A loop tryptophan is the most distinctive residue of this site on the target, a VOC domain-containing protein from Alphaproteobacteria. The binder is an antibody Fv. All structures and binding outcomes here are computed, and none has been tested by experiment.

Target: MHLRLELFVDDVPRSLAFYVDVLGFAVAAEGEGDYVQLHRGAAVLSLNRREGLPDDHPVQAAPGIPLGKGIEIVLQVDDIVRLHESVRASGWPLAAPLMRRPWDCADFRLVDPDGYYLRLTD

Starting binder: VH: EVQLVESGGGLVQPGGSLRLSCVASGLTSSNLRESWVRQAPGKGLEWVSAIGVVNDNTYYSDSVKGRFTISRDSSMNTLYLQMDSLRVEDTAVYFCARTNLIPTPGGPVPTGALAYWGQGTLVTVSS VL: QSVVTQPPSVSAAPGQKVTISCSGGSFLFRIMHVSWYQQLPGTAPKLLIYDNNKRPSGIPDRFSGSKSGTSATLDITGLQTGDEADYYCGTRDYSLQRFVFGGGTKLTVL

A model of the two together, with the target as the first chain:
């Protein structure tokens, strides 16, 4: 059994700009519709247009209301200091700064273009 | 105001080398994707190379891969293109270019478009 | 290696409308945004349109863009002799991490 997340987003190219340029994901060249698969190492995400969801879809909400409440996307990275500096250089705001946590790891937090919450950790 | 200024073009023999520079001013806080684009005399625009933010990953067109090396000195706001093993078909005006940003609820994202361009520097490869 | 296709030339009289097309065959082209560039003779390219239909500051609204599926268009209305230039569409291929230009379209104002 393998895990994959599908994110419903307002604009797929806009989300690609974040995940590719800020977080270094690679994009699969193949697919159908507005569905795009991203990967970096073992991390697999997919992007699809929120607009394509029916109004009564279980994950849909009113326009302007963020999706994905109740989850935190945790991405474990090999060189968190280097990634943190790359994100700062991009100008993307941190939701929380890089900090050493009591459980002996370091993490920082981001919010993506649609409001999805990410924790980058070593 | 964003300004990009290329330099380092000139006349060189086939098999020779040149290093192009692009100095940016006016918009220097972003190290997002920076690109080189060339245009041979009487021809269209051809994307050559780009450098990204994450791990300074580099990307090349097939026509220059293995011969050209893109690099960046962020402290000097300068983008470089080292061109080795030059061929007559590399004769072109070389432009540097950068993307623009647009706001999102989570932060500014690059559009992927080439919004800022330098004036170009001419490279002539001839015997 | 993605191919983005434009007609090699178009022409129209001053004051008229011209439409320049741009098409791509790849899956990602259908998803990606298209940008448009004007290159006046002897000058660097200038961004006219980004995100399919958005104008940077300083670009007059007689330039407009649209995209549907595998095709994008640049419309120029109220054509002026100063609009005589080469026009390029372009898109970023996020899979190959490359930028792809169309072959360019020469606009002649008759």
């Amino acid at each position: 059994m393998h895990l994959r997340l599908e994110l419903f987003v307002d604009d797929v190219p806009r989300s690609l700009a974040f995940y590719v340029d800020v977080l270094g994901f690679a994009v699969a060249a193949e697919g159908e519709g507005d569905y795009v698969q991203l990967h970096r190492g073992a991390a697999v995400l997919s992007l699809n247009r929120r607009e394509g969801l029916p109004d009564d879809h279980p994950v849909q909400a009113a326009p302007g209301i963020p999706l994905g409440k109740g989850i935190e996307i945790v991405l474990q990275v090999d060189d968190i200091v280097r990634l943190h500096e790359s994100v700062r250089a991009s100008g993307w705001p941190l939701a929380a700064p890089l900090m050493r946590r009591p459980w002996d790891c370091a993490d920082f937090r981001l919010v993506d273009p649609d409001g999805y919450y990410l924790r980058l950790t070593d | 105001e964003v300004q990009l200024v290329e330099s380092g073009g000139g006349l060189v023999q086939p098999g020779g080398s040149l290093r192009l520079s692009c100095v940016a001013s006016g918009l220097t806080s972003s190290n997002l994707r920076e690109s080189w684009v060339r245009q041979a005399p009487g021809k269209g625009l051809e994307w050559v190379s780009a450098i990204g933010v994450v791990n300074d990953n580099t990307y090349y067109s097939d026509s220059v891969k293995g011969r050209f090396t893109i690099s960046r000195d962020s402290s000097m706001n300068t983008l470089y293109l080292q061109m080795d093993s030059l061929r007559v078909e590399d004769t072109a005006v070389y432009f540097c270019a950068r993307t623009n940003l647009i706001p999102t609820p989570g932060g500014p994202v690059p559009t992927g478009a080439l919004a800022y361009w330098g004036q170009g520097t001419l490279v002539t490869v001839s015997s | 290696q993605s191919v983005v296709t434009q007609p090699p030339s178009v022409s129209a009289a001053p004051g008229q409308k011209v439409t320049i097309s741009c098409s791509g065959g790849s899956f990602l082209f259908r998803i990606m945004h298209v940008s448009w560039y004007q290159q006046l003779p002897g000058t660097a390219p200038k961004l006219l349109i980004y995100d399919n239909n958005k104008r940077p500051s300083g670009i007059p609204d007689r330039f407009s863009g649209s995209k549907s599926g595998t095709s994008a268009t640049l419309d120029i209305t109220g054509l002026q002799t100063g609009d005589e230039a080469d026009y390029y569409c372009g898109t970023r291929d996020y899979s190959l991490q490359r930028f792809v230009f169309g072959g360019g379209t020469k606009l002649t104002v008759l």

H: and L: mark the binder's heavy and light chains, each numbered sequentially; unprefixed residues belong to the target. Each round alters the parent, the best design so far.

## Round 1

Swapping L:leucine 28 to valine in CDR-L1 leaves predicted affinity about the same. The leucine only grazes Val27 and the shorter valine makes no stable contact, so there seems little to lose. The parent stays.

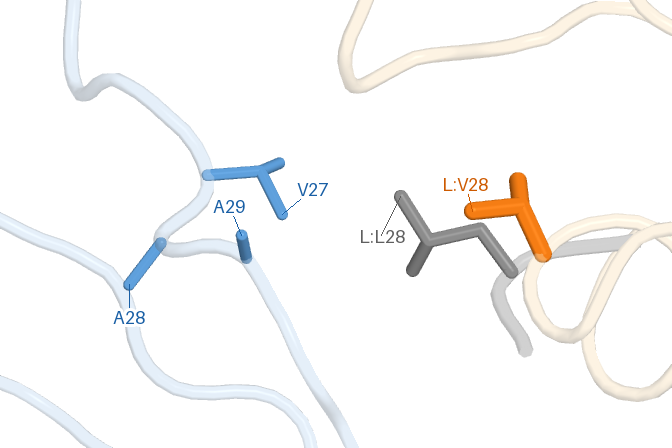
L:leucine 28 to valine near Val27, Ala28 and Ala29, with the old side chain gray, the new one orange and target residues blue. Dashes in these pictures mark polar contacts in a single prediction; the text counts only contacts that most of the models share.

## Round 2

Carrying H:serine 29 to leucine, H:asparagine 31 to methionine, H:asparagine 55 to glutamine and H:threonine 104 to tryptophan, the binder is predicted to be weaker. H:Trp104 extends the threonine's packing to Asp11, but H:Met31 loses the backbone hydrogen bond to Ala89, and H:Gln55 trades a bond to Arg82 for one to Ser86. The lost bonds may outweigh the added bulk. The set is dropped.

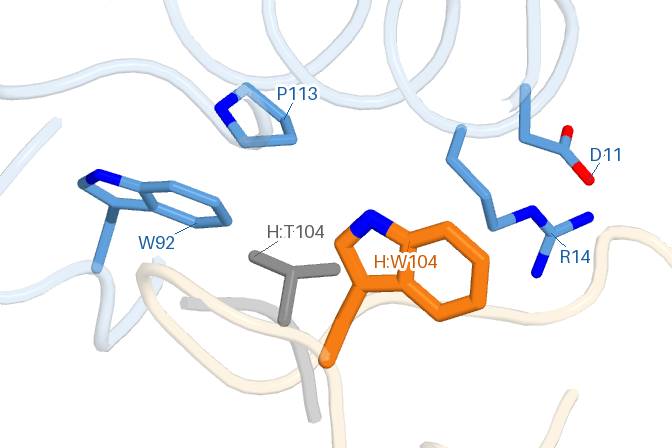
H:threonine 104 to tryptophan, with Asp11, Arg14, Trp92 and Pro113.

## Round 3

Given H:asparagine 100 to serine in CDR-H3, the model expects improved binding. Neither residue holds a target contact, so the effect is probably indirect, with the smaller side chain letting the loops settle differently. H:Ser30 gains a hydrogen bond to the Ser90 backbone, H:Leu32 meets Asp21 and H:Leu101 meets Gly91, while H:Thr104 loses its packing. This design becomes the parent.

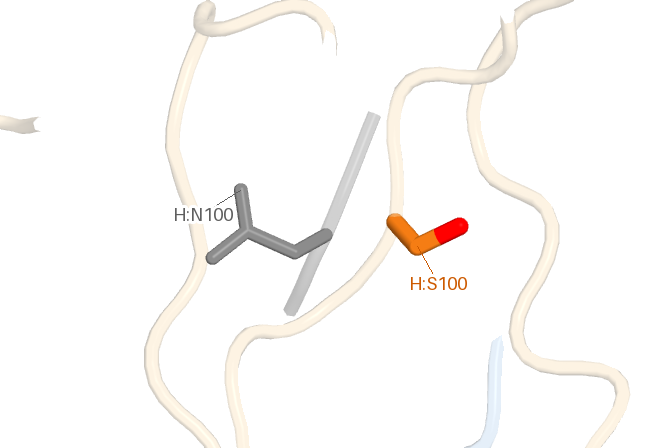
H:asparagine 100 to serine, with the old binder overlaid on the new pose and no target residue near enough to draw.

## Round 4

Following H:asparagine 55 to glutamate, H:glycine 112 to isoleucine, L:isoleucine 31 to arginine and L:arginine 92 to lysine, the modelled complex is less stable. H:Glu55 and L:Arg31 form new salt bridges with Arg40 and Glu30, and L:Lys92 keeps the one to Asp21. H:Ile112 makes no contact, and H:Leu32 leaves Asp21. These contacts do not readily explain the decline, and the parent is kept.

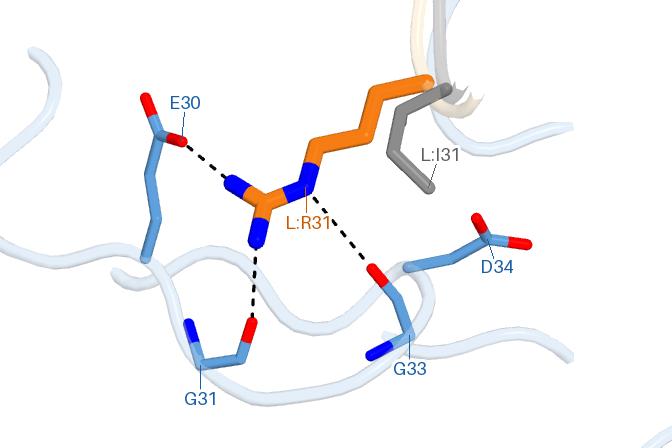
L:isoleucine 31 to arginine, with Glu30, Gly31, Gly33 and Asp34.

## Round 5

When H:serine 29 to phenylalanine is introduced into CDR-H1, predicted binding declines sharply. Like the serine, the ring only brushes the target around Ala89. Its neighbours suffer: H:Ser30 loses its bond to Ser90 and H:Leu32 leaves Asp21, suggesting that the bulk disturbs the loop in this parent. The swap is not kept.

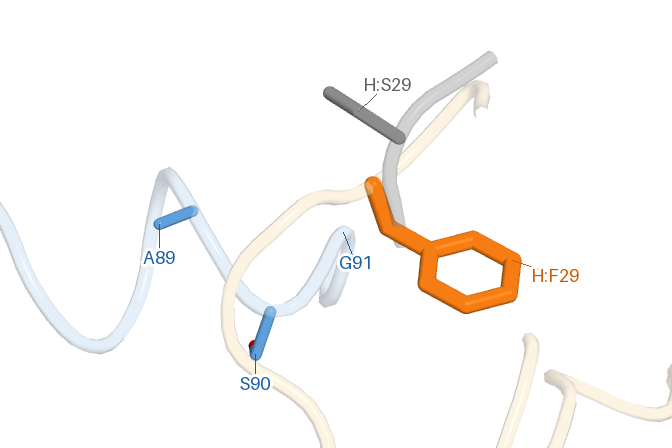
H:serine 29 to phenylalanine, with Ala89, Ser90 and Gly91.

## Round 6

Predicted affinity falls steeply for the variant with H:proline 110 to phenylalanine, L:phenylalanine 27 to asparagine, L:arginine 92 to asparagine and L:tyrosine 94 to aspartate. The proline sits against Arg14, Ala17, Phe18 and Trp92, whereas its replacement holds only Trp92. The light chain loses its packing on Glu30, its salt bridge to Asp21 and its aromatic cover for Leu16, Ala17 and Val20, a nonpolar patch ill suited to aspartate. The pose shifts, no single swap can be blamed, and the parent stays.

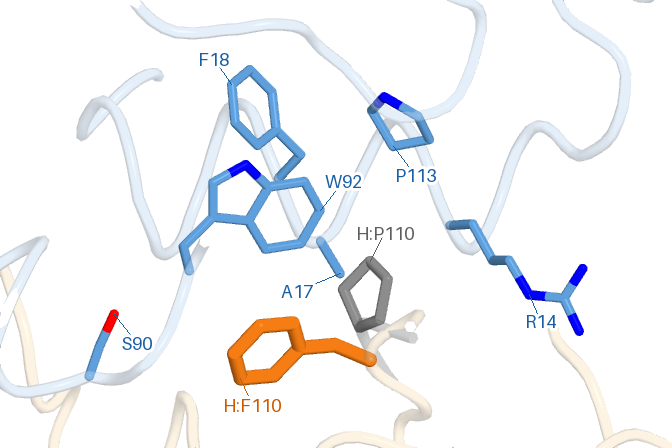
H:proline 110 to phenylalanine, with Arg14, Ala17, Phe18 and Trp92.

## Round 7

With H:valine 54 to glutamate in CDR-H2, the binder is predicted to be much weaker. The valine rests on Asp21, Val22, Leu23 and Gly24, while the glutamate merely skims Ser86. A carboxylate is probably unwelcome on a largely nonpolar surface beside an acidic residue. H:Ser30 and H:Leu32 also lose their hold, and the swap is dropped.

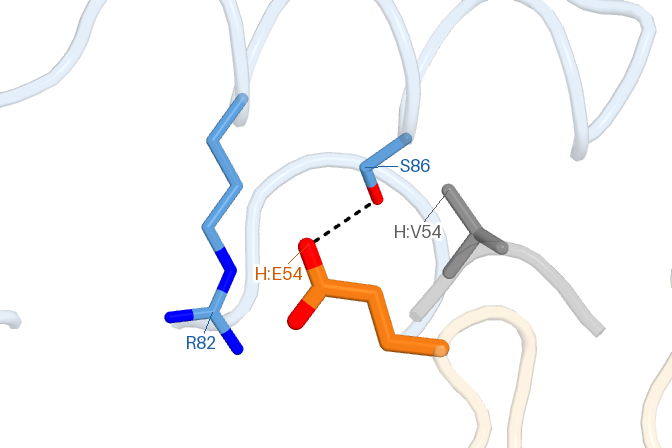
H:valine 54 to glutamate near Arg82 and Ser86, with the old binder overlaid on the new pose.

## Round 8

Given H:serine 29 to phenylalanine, H:asparagine 31 to threonine, H:glycine 52 to glutamine and H:glycine 106 to serine, the model expects essentially unaltered binding. H:Gln52 reaches Asp21 with a hydrogen bond that glycine's missing side chain cannot supply, while H:Thr31 loses the backbone bond to Ala89. H:Phe29 and H:Ser106 make no stable contact. The penalty seen with H:Phe29 alone appears to be offset or absent in this setting. The parent remains.

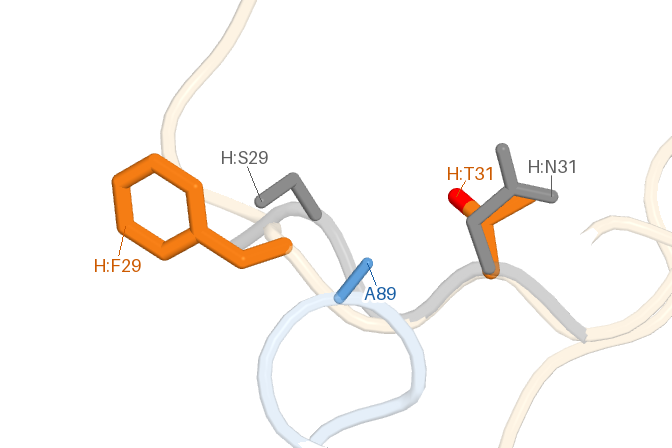
H:asparagine 31 to threonine and H:serine 29 to phenylalanine, beside Ala89.

## Round 9

Following H:valine 53 to threonine in CDR-H2, the computed complex is less stable. The valine lightly touches Ser86 and Ala89; the threonine, similar in shape but polar, bonds to the Asp21 backbone instead. H:Asn31 loses its backbone bond to Ala89, which may be the costlier side of the exchange. The swap is not kept.

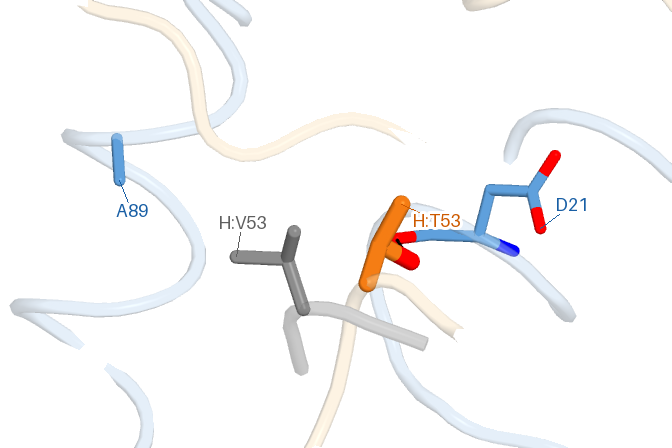
H:valine 53 to threonine, with Asp21 and Ala89.

## Round 10

When H:serine 30 to glycine, H:asparagine 31 to aspartate, H:proline 110 to arginine and L:arginine 92 to lysine enter the parent, predicted binding drops sharply. The CDR-H1 bonds to Ala89 and Ser90 vanish, and H:Arg110 gives up the proline's packing, plausibly because a long cation fits poorly beside Phe18 and Arg14. L:Lys92 still pairs with Asp21, but the pose shifts. The set is dropped.

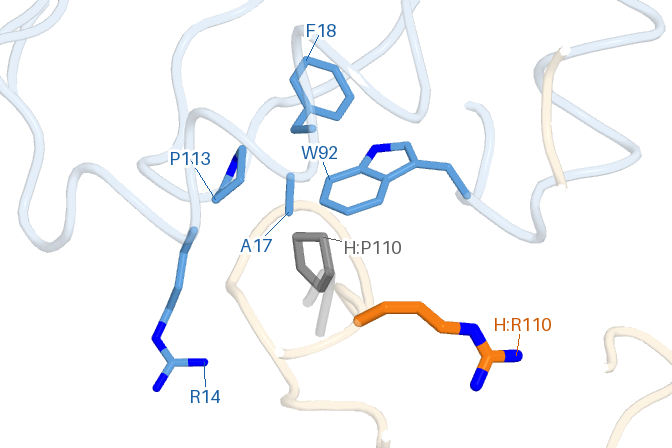
H:proline 110 to arginine, with Arg14, Ala17, Phe18 and Trp92.

## Round 11

Predicted affinity goes far down with H:serine 30 to glutamate, H:leucine 32 to tyrosine, L:phenylalanine 27 to leucine and L:serine 95 to threonine. H:Glu30 loses the serine's bond to Ser90, and H:Tyr32 loses the leucine's packing on Asp21 and Ser90; both may be too large here. L:Leu27 still lies against Glu30, but L:Thr95 no longer bonds to it. The parent stays.

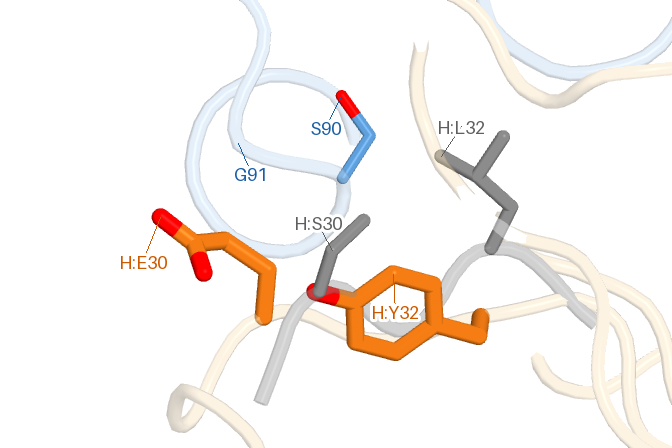
H:leucine 32 to tyrosine and H:serine 30 to glutamate near Ser90 and Gly91, with the old binder overlaid on the new pose.

## Round 12

Carrying H:valine 53 to glycine, H:valine 54 to threonine, L:phenylalanine 27 to serine and L:serine 95 to aspartate, the binder is expected to be weaker. H:Thr54 leaves the valine's patch for Arg40, Leu83 and Ser86, and H:Gly53 only brushes the surface. L:Ser27 loses contact with Glu30, while L:Asp95 replaces a hydrogen bond to it with a likely unfavourable meeting of acids. None is carried forward.

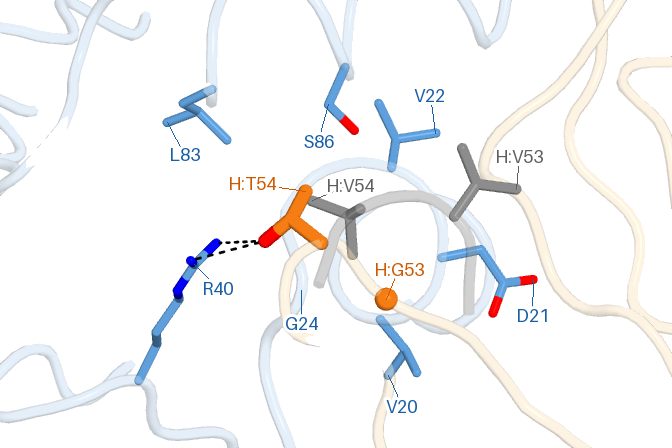
H:valine 54 to threonine and H:valine 53 to glycine, with Asp21, Gly24, Arg40, Leu83 and Ser86.

## Round 13

Given H:serine 29 to phenylalanine, H:glycine 52 to glutamine, H:proline 103 to phenylalanine and L:isoleucine 31 to arginine, the model expects improved binding. L:Arg31 keeps the isoleucine's packing on Asp34 and adds a salt bridge to Glu30 and a bond to the Gly33 backbone, a good match for this acidic stretch. H:Gln52 again bonds to Asp21, this time with the Ala89 bond intact. Both phenylalanines touch only lightly, and H:Pro108 gains packing on Trp92. The credit cannot be divided, and all four swaps pass into the new parent.

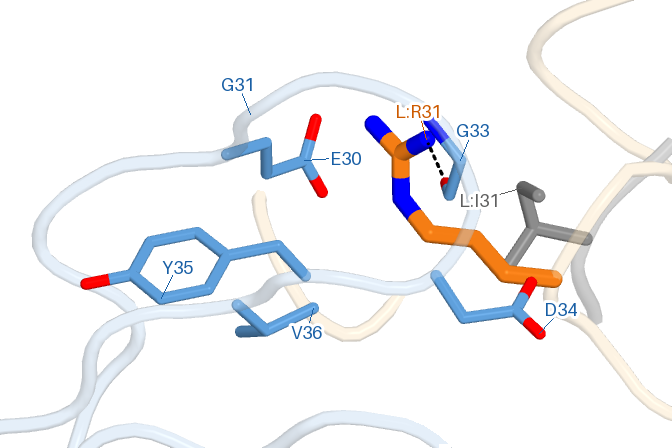
L:isoleucine 31 to arginine, with Glu30, Gly33, Asp34 and Val36.

## Round 14

Following H:proline 110 to leucine in CDR-H3, the modelled complex is about equally stable. Leucine keeps the packing on Ala17, Phe18 and Trp92, though not Arg14, suggesting that a modest aliphatic side chain suffices. H:Pro108 leaves Trp92 and L:Arg31 loses its salt bridge, with no clear net cost. The parent is retained.

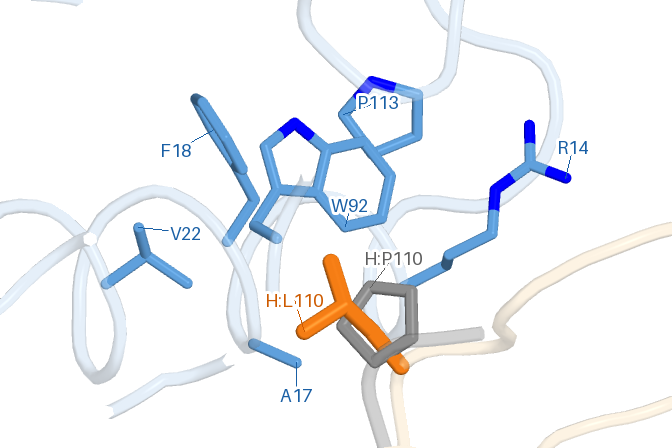
H:proline 110 to leucine, with Arg14, Ala17, Phe18 and Trp92.

## The resulting design

The best design comes from round 13 and carries H:Phe29, H:Gln52, H:Ser100, H:Phe103 and L:Arg31. It is predicted to bind far better than the start, with a confidently modelled interface.

Final binder: VH: EVQLVESGGGLVQPGGSLRLSCVASGLTFSNLRESWVRQAPGKGLEWVSAIQVVNDNTYYSDSVKGRFTISRDSSMNTLYLQMDSLRVEDTAVYFCARTSLIFTPGGPVPTGALAYWGQGTLVTVSS VL: QSVVTQPPSVSAAPGQKVTISCSGGSFLFRRMHVSWYQQLPGTAPKLLIYDNNKRPSGIPDRFSGSKSGTSATLDITGLQTGDEADYYCGTRDYSLQRFVFGGGTKLTVL

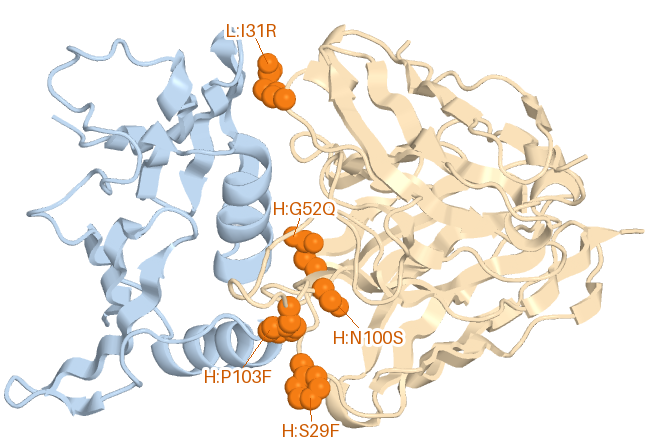
The final complex, with the target pale blue, the binder pale orange and side chains that differ from the start as orange spheres.

The predictions favor nonpolar cover for the target's helical face and Trp92: proline or leucine at H:110, valine at H:54, leucine at H:32 and H:101, and an aromatic ring at L:94. Acidic residues are best met by cations and hydrogen-bond donors, with L:Arg92 and H:Gln52 at Asp21, and L:Arg31 and L:Ser95 at Glu30. Small polar residues suit H:30 and H:31, which bond to the backbone of Ser90 and Ala89, and serine is favored over asparagine at H:100. Many of these preferences rest on retained contacts or combined swaps rather than isolated tests.

The predictions argue against glutamate at H:54, threonine at H:53 and phenylalanine at H:29 on its own, and less directly against phenylalanine or arginine at H:110. New salt bridges alone do not ensure a predicted gain; the favored designs add contacts while keeping CDR-H1 seated on Ala89 and Ser90.